Nanobody mutations at a helix-and-strand surface of a dUTP diphosphatase

The target is a dUTP diphosphatase from Eubacteriales, possibly a single domain of it. The nanobody is modelled against a site where a largely hydrophobic helical stretch lies beside short strands bearing aromatic and acidic side chains. All structures and changes in binding described here come from computation, with none measured in the lab.

Target sequence: MAGEQRIRDVYIQYDKNGETPKYETPLAAGADLFAAEDMVIRPFEKVAIPLGLKFAISDNMELQIRARSGLSLRTNLKISNSIGTIDADSVSDISVILENNYNIANLPYEIANDISILDDLKNNYTEVRLSDYLEAKGHDVSSYEDEGKKAYKKLLKTYIYLDKNGNPYGTIYIKKGNRIAQMVLAKYYKANFIKTDDVSKLKSVNRGGGFGHTGF

Starting nanobody: DVQLVESGGGLVNPGGSLRLSCAASGRTFNTIFLGWFRQAPGKEREFVVAIINGAGTIDAVSLEGRFTISRDNAKNTVYLQINSLRPEDTAVYYCASLTSIRTSSSYRSKLDLYWGQGTLVTVSS

Computed backbone of the complex, before any changes:
Amino acid sequence: MAGEQRIRDVYIQYDKNGETPKYETPLAAGADLFAAEDMVIRPFEKVAIPLGLKFAISDNMELQIRARSGLSLRTNLKISNSIGTIDADSVSDISVILENNYNIANLPYEIANDISILDDLKNNYTEVRLSDYLEAKGHDVSSYEDEGKKAYKKLLKTYIYLDKNGNPYGTIYIKKGNRIAQMVLAKYYKANFIKTDDVSKLKSVNRGGGFGHTGF
Amino acid sequence: DVQLVESGGGLVNPGGSLRLSCAASGRTFNTIFLGWFRQAPGKEREFVVAIINGAGTIDAVSLEGRFTISRDNAKNTVYLQINSLRPEDTAVYYCASLTSIRTSSSYRSKLDLYWGQGTLVTVSS
Repeated sequence: MAGEQRIRDVYIQYDKNGETPKYETPLAAGADLFAAEDMVIRPFEKVAIPLGLKFAISDNMELQIRARSGLSLRTNLKISNSIGTIDADSVSDISVILENNYNIANLPYEIANDISILDDLKNNYTEVRLSDYLEAKGHDVSSYEDEGKKAYKKLLKTYIYLDKNGNPYGTIYIKKGNRIAQMVLAKYYKANFIKTDDVSKLKSVNRGGGFGHTGF
Repeated sequence: DVQLVESGGGLVNPGGSLRLSCAASGRTFNTIFLGWFRQAPGKEREFVVAIINGAGTIDAVSLEGRFTISRDNAKNTVYLQINSLRPEDTAVYYCASLTSIRTSSSYRSKLDLYWGQGTLVTVSS
């Protein structure tokens, strides 16, 4: 007999733009999760991207929010709280917390591996002095200089590279409906903690329940 | 505008060395990228080595450190030192610069990419 299909009821309440999580194959352990909003994630930013969903799950279950391998390979996005745990008694809106780890110091190595980046920079980016950028955003850069630090003065003279939307090189744009994470429905157990002075003495006694070389 | 002119190519015996020059006019050394590429017959143009603003020098790992870039700001010239030449190093060598172009109307500077016309290096087989 082929293995039993393990299906459990999960009740979904849809908020604005919520999409039903999707298993791509019959044996997929994770269901894809979809962004409910457009989002811009600049280098070193963290954002919470809503799914537009609330879940009700069985009391002995949890939802795990996990990274998608393809997205992790293609981008500098990481899930900040991976693996995210959603308790059985949670009824709150669910968001995926993504961070963009792009570091502009990587750009030289990227160009070395892909010459077309030079054309991308030429066609799609402008150079801006950091002090001018901050002033255009309403910051008073004279107060940074009043702190008297040489590092701040030198930093204000550096350049940044902005795309046509005014965002730095390495910014990631998430569109509504993009697959940004996956969820796994999992059964969980709570530990009852019992003190011992020497765990190695328990390996032979606990061999039926353990995974040590002696405890199995 | 910026104009890049390479020189110093020629015929060299295996194991030899060459120094290529790239003379620039205009504002080449206030740039994101200034570096060298090469294109062997029948192959795509490939990265060799560069000076990159804020990051220092990088070279292609496959070239095993045999290629070194330097520059002379007073002469507005960048150099490529090629050591331990091999027949597979036969190619046209290009310098390239990604340079900012300031306009009077904006605090944002456009970027432009300049290529030299190339200099041929032939390593006898």

Numbering is sequential along each chain, with no antibody scheme applied. At the start, the nanobody's framework residues Phe37, Phe47 and Trp115 cover the target's Ala112, Ile115 and Leu118. CDR2 sits by the target's Pro108 and Tyr109, while CDR3 runs from the helical surface to the strand containing Glu127. Each candidate mutates the reference, meaning the best design so far, and is compared with it.

1. I58F with Y107M is predicted to be tolerated, with no real change in rank. In CDR2, Phe58 covers the target's Pro108 and Tyr109 just as isoleucine does. In CDR3, Tyr107 lies against the target's Val128, Asp132 and Ala136, whereas methionine keeps only Asp132. The tyrosine's broader contact may be dispensable, although the mutations could offset each other. Neither is kept.

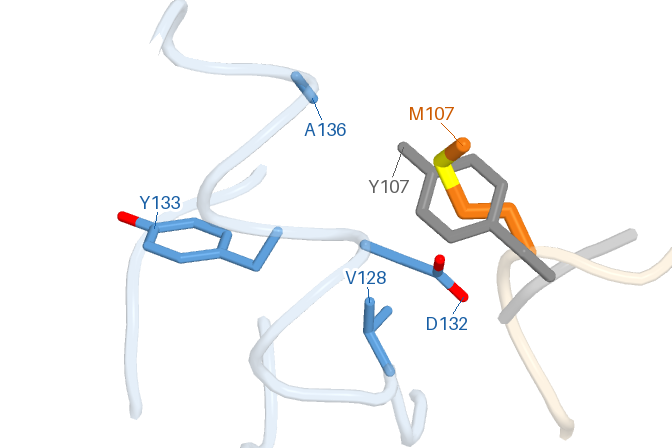
Y107M near the target's Val128, Asp132, Tyr133 and Ala136, with the old side chain gray, the new one orange and target residues blue. These views use one predicted model apiece and draw its polar contacts as dashes; the text goes by what most predictions agree on, which may be fewer bonds.

2. F33Y with L113F ranks far worse. In the reference, Phe33 of CDR1 rests against the target's Ile111 and Leu118, and Leu113 of CDR3 against Leu118 and Lys122. The candidate cannot be placed reliably on the target. A hydroxyl in a greasy patch or a ring crowding the helix could be responsible, but the pair does not separate these possibilities.

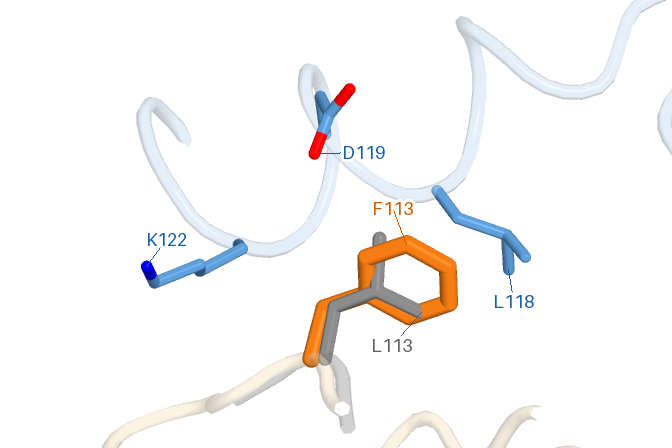
L113F beside the target's Leu118, Asp119 and Lys122.

3. S109I is expected to reduce affinity sharply. Ser109 in CDR3 forms a backbone-to-backbone hydrogen bond with the target's Glu127, and with isoleucine the modelled binding mode becomes uncertain. Isoleucine has the same backbone groups, so the contact alone does not explain this. Its branched, nonpolar side chain may disturb the loop around that bond.

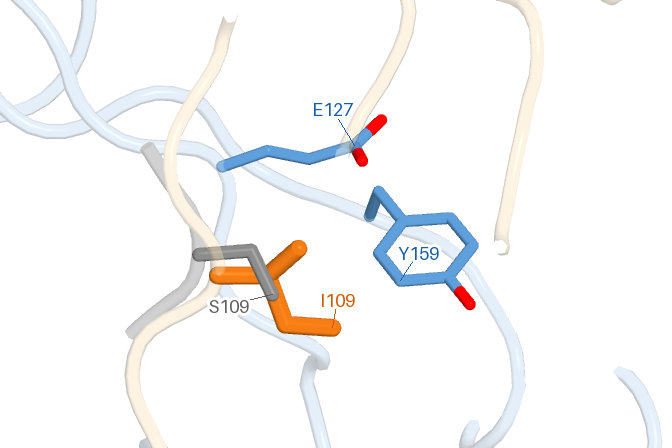
S109I with the target's Glu127 and Tyr159.

4. For R102V, the predicted effect is neutral. Neither arginine nor valine at this CDR3 position makes a consistent contact with the target, which probably explains why losing the charge matters so little. The starting design remains the reference.

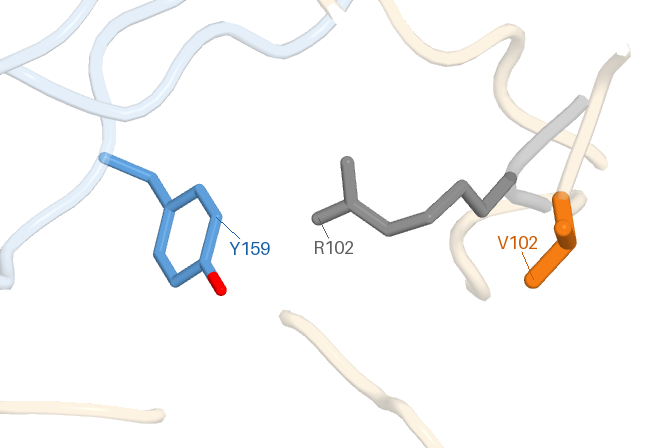
R102V and the target's Tyr159.

5. L98V is predicted to be severely damaging. Leu98 in CDR3 nestles against the target's Leu118 and Leu121, and the valine version yields no trustworthy complex. Valine is still hydrophobic, but it is shorter and branches closer to the backbone. This position therefore seems to need leucine's reach or shape as well as its greasiness.

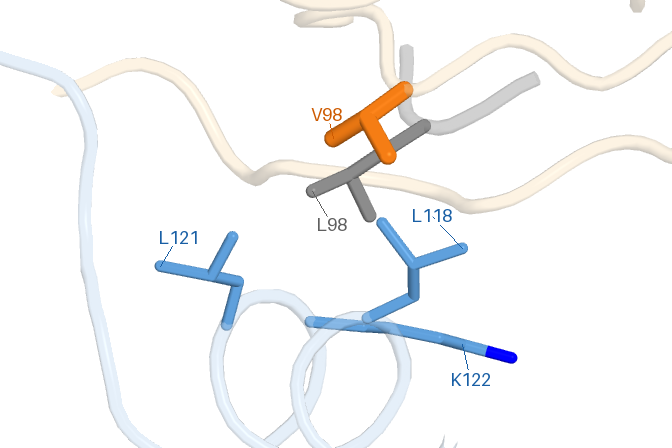
L98V facing the target's Leu118, Leu121 and Lys122.

6. S100R with L113V ranks worse. In CDR3, Ser100 hydrogen-bonds to the target's Glu127, while arginine forms a salt bridge with it and also reaches Tyr159. Val113 retains leucine's contacts with the target's Leu118 and Lys122. Elsewhere, the nanobody's Asp112 meets Lys122, but its Phe33 loses Leu118. Looser hydrophobic packing may outweigh the salt bridge, though neither mutation can be blamed individually.

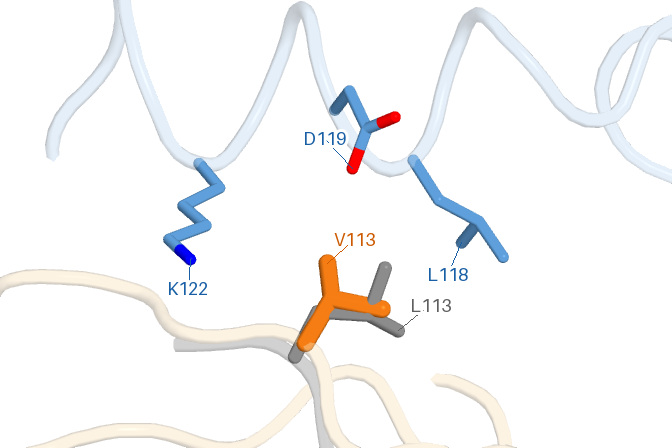
L113V next to the target's Leu118, Asp119 and Lys122.

7. The predicted effect of F33N is negative. The ring's contacts with the target's Ile111 and Leu118 disappear, and asparagine finds no lasting partner. The nanobody's Leu98 also loses touch with Leu118. A small polar amide is probably a poor cover for this hydrophobic patch, and the disruption appears to spread to CDR3.

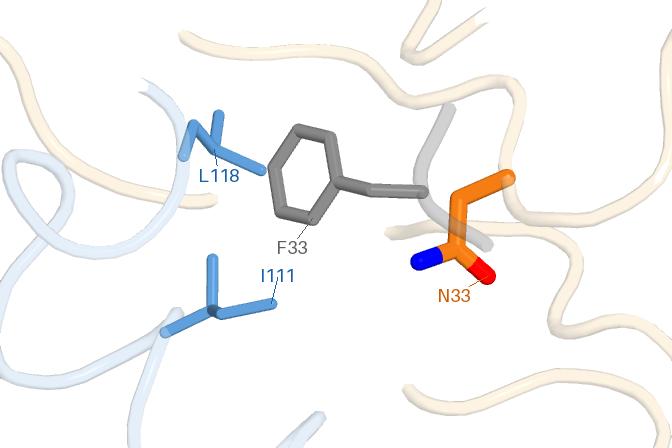
F33N with the target's Ile111 and Leu118.

8. Y107D with L111I ranks about level with the reference. Of the tyrosine's target partners, Asp107 retains only Asp132, and the meeting of like charges brings no evident net penalty. In CDR3, Leu111 lies among the target's Leu121, Tyr125, Glu127 and Tyr161. Isoleucine gives up Leu121 but adds Lys122 and Thr126, and the nanobody's framework Arg45 gains contact with Ile115. Position 111 seems able to accommodate a reshaped hydrophobic side chain, but the pair is not adopted.

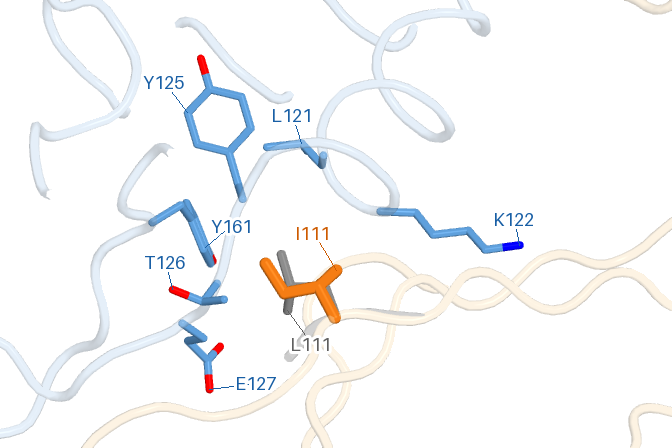
L111I among the target's Leu121, Lys122, Tyr125, Thr126, Glu127 and Tyr161.

9. R102M with S109E is expected to reduce affinity greatly. Arg102 has no regular target partner, while Ser109 supplies the backbone bond to the target's Glu127. No dependable arrangement emerges for the mutant. Since position 102 accepts valine, suspicion falls on Glu109, which might be repelled by Glu127, but it is not tested alone.

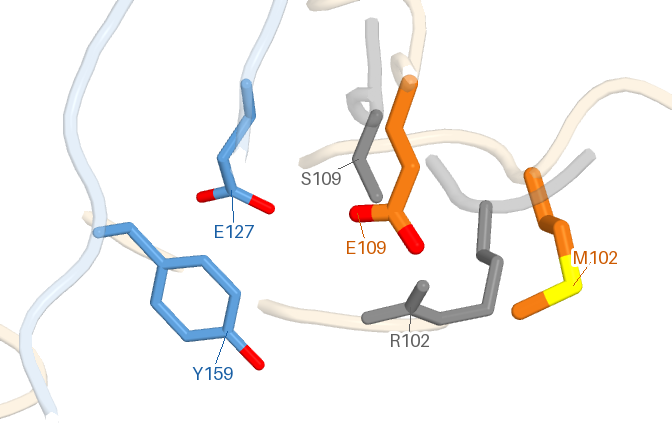
S109E and R102M with the target's Glu127 and Tyr159.

10. Y107K is predicted to be advantageous. Lysine gives up the tyrosine's contacts with the target's Val128 and Ala136, but stays against Asp132 and forms a salt bridge with it. Methionine and aspartate also touch Asp132 in earlier paired mutations without an overall gain, which suggests that the positive charge is what helps. This candidate becomes the reference.

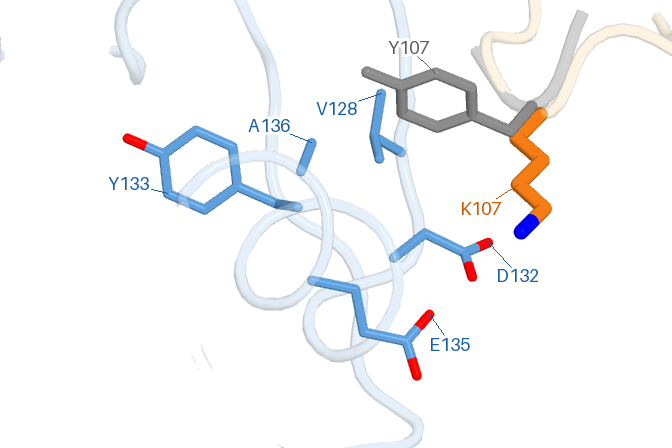
Y107K near the target's Val128, Asp132, Tyr133, Glu135 and Ala136.

11. N53R with S109K ranks better. Asn53 in CDR2 has no stable hold on the target, whereas arginine forms a salt bridge with Glu127, lies along Tyr159 and hydrogen-bonds to Tyr161. Lys109 preserves the backbone bond to Glu127, so serine is not essential there. The nanobody's Arg45 picks up the target's Ile115, while its Asn30 loses a hydrogen bond to Glu127 present in the reference. Arginine's new contacts are a plausible source of the gain, but the credit belongs to the pair, and both are carried forward.

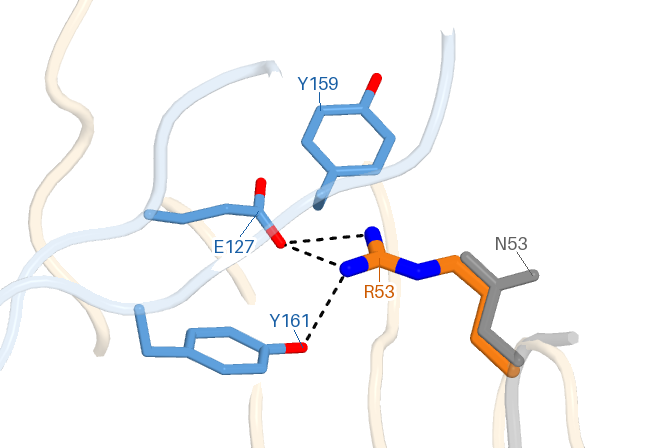
N53R with the target's Glu127, Tyr159 and Tyr161.

12. N30D with S100T is predicted to be tolerated, without an advantage. Asn30 in CDR1 only grazes the target's Tyr159, and aspartate makes no persistent contact. Thr100 trades serine's hydrogen bond to the target's Glu127 for a faint touch. That bond may be expendable now that the nanobody's Arg53 also engages Glu127. The reference is unchanged.

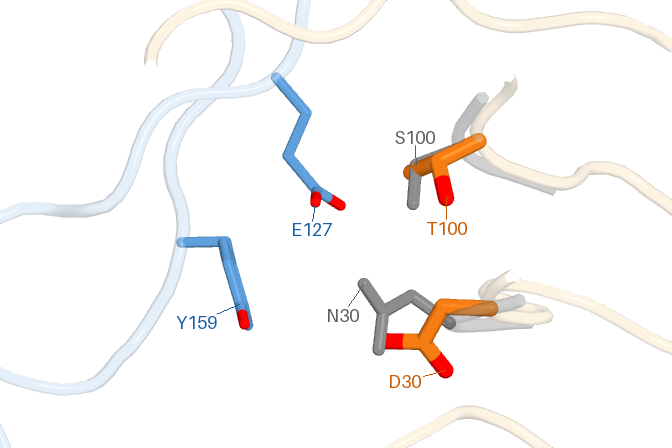
S100T and N30D near the target's Glu127 and Tyr159.

13. F33L is expected to enhance affinity. Leucine only brushes the target's Ile111 and Leu118, against which phenylalanine sits firmly, and the nanobody's Leu98 loses contact with Leu121. These thinner contacts do not account for the gain. Possibly a smaller side chain that remains hydrophobic lets the surrounding interface settle more comfortably. F33L joins the reference.

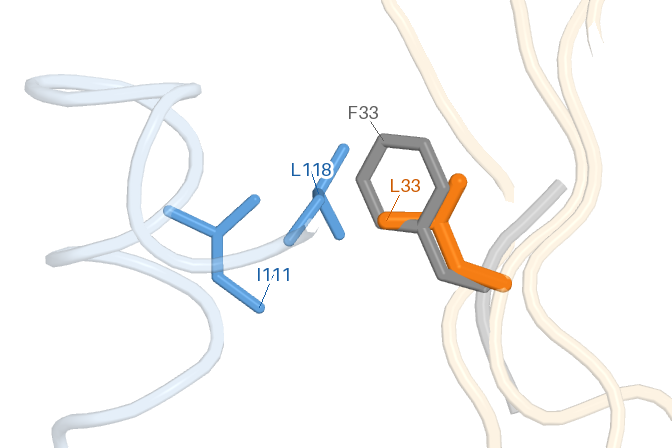
F33L opposite the target's Ile111 and Leu118.

14. For I58G with S100Y, the predicted effect is strongly negative. In the reference, Ile58 leans on the target's Tyr109 and Ser100 hydrogen-bonds to Glu127, but the candidate's placement is too uncertain to assign contacts. Glycine removes a hydrophobic side chain and may loosen CDR2, while tyrosine could crowd the space near Glu127. Either or both may be at fault.

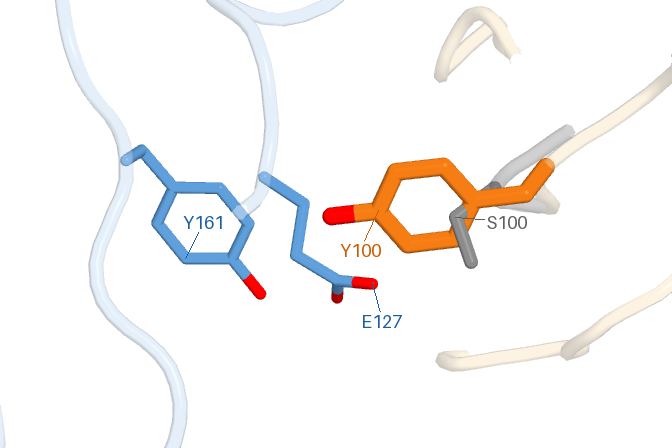
S100Y near the target's Glu127 and Tyr161, with the variant laid onto the earlier design's pose.

15. L33N ranks far below the reference. Leucine's light contacts with the target's Ile111 and Leu118 give way to a marginal one between asparagine and Tyr161. The nanobody's Arg53 loses its hydrogen bond to Tyr161. Its Leu98 regains the target's Leu121 and its Leu111 meets Glu127, without making up the deficit. Asparagine fares badly against both phenylalanine and leucine, supporting the inference that position 33 should stay nonpolar.

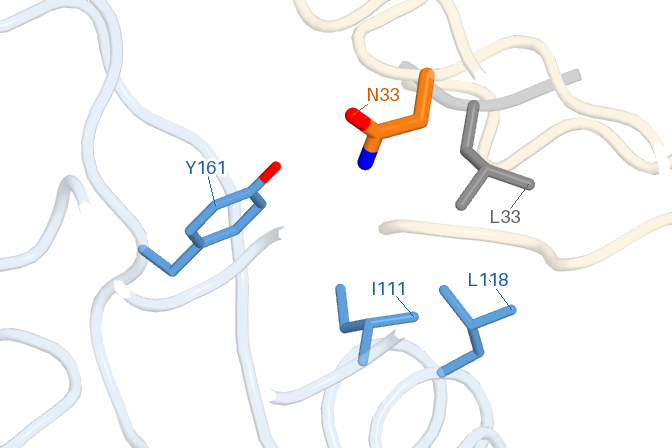
L33N with the target's Ile111, Leu118 and Tyr161.

16. L111K is predicted to be highly damaging. Leu111 is tucked against the target's Leu121, Tyr125 and Tyr161, and with lysine no convincing binding mode is found. Burying a charge among those side chains is probably costly, even with the target's Glu127 nearby. The earlier tolerance of isoleucine fits a need for a hydrophobic residue here.

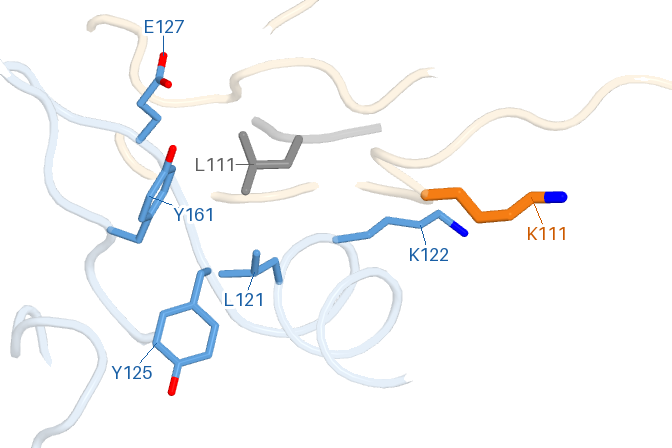
L111K amid the target's Leu121, Lys122, Tyr125, Glu127 and Tyr161, with the variant laid onto the earlier design's pose.

The best design overall is candidate 13, which carries F33L, N53R, Y107K and S109K. It ranks far better than the starting nanobody, and its interface is predicted with confidence.

Final nanobody: DVQLVESGGGLVNPGGSLRLSCAASGRTFNTILLGWFRQAPGKEREFVVAIIRGAGTIDAVSLEGRFTISRDNAKNTVYLQINSLRPEDTAVYYCASLTSIRTSSSKRKKLDLYWGQGTLVTVSS

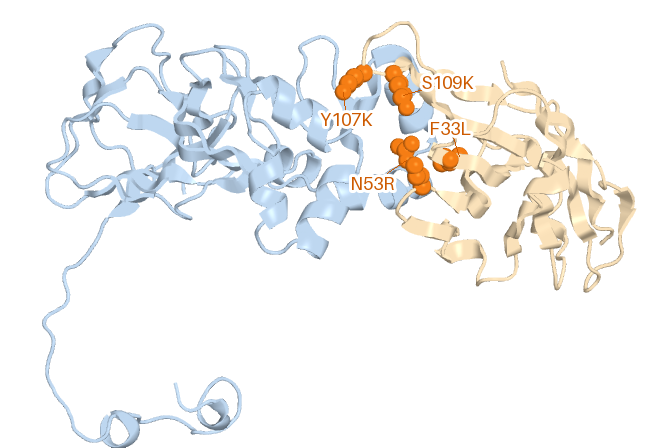
The whole final complex, with the target pale blue, the nanobody pale orange and side chains that differ from the start as orange spheres.

Against this target, the predictions favor hydrophobic cover for the helical surface. That means leucine at nanobody position 98 against the target's Leu118, leucine or perhaps isoleucine at 111 against Tyr125 and Tyr161, and leucine at 33 near Ile111 and Leu118. Leu113 and Ile58 extend this cover, although they are varied only alongside other mutations. The nanobody's Phe37, Arg45, Phe47, Ile52, Ala55 and Arg108 also contact the target in the final model, but their preferences are untested.

Around the acidic residues, the predictions favor well-placed positive charge: the nanobody's Lys107 against the target's Asp132, and Arg53 against Glu127, accompanied by Lys109 with its backbone bond intact. Position 100 appears most comfortable with a small serine or threonine, while positions 30 and 102 seem to contribute little.

The changes to avoid in the nanobody are asparagine at 33, valine at 98, isoleucine at 109 and lysine at 111. Glutamate at 109, bulky residues at 100, tyrosine at 33, glycine at 58 and phenylalanine or valine at 113 are also suspect, though only from paired mutations. Added charge is predicted to help where it reaches an acidic partner and leaves the hydrophobic packing in place.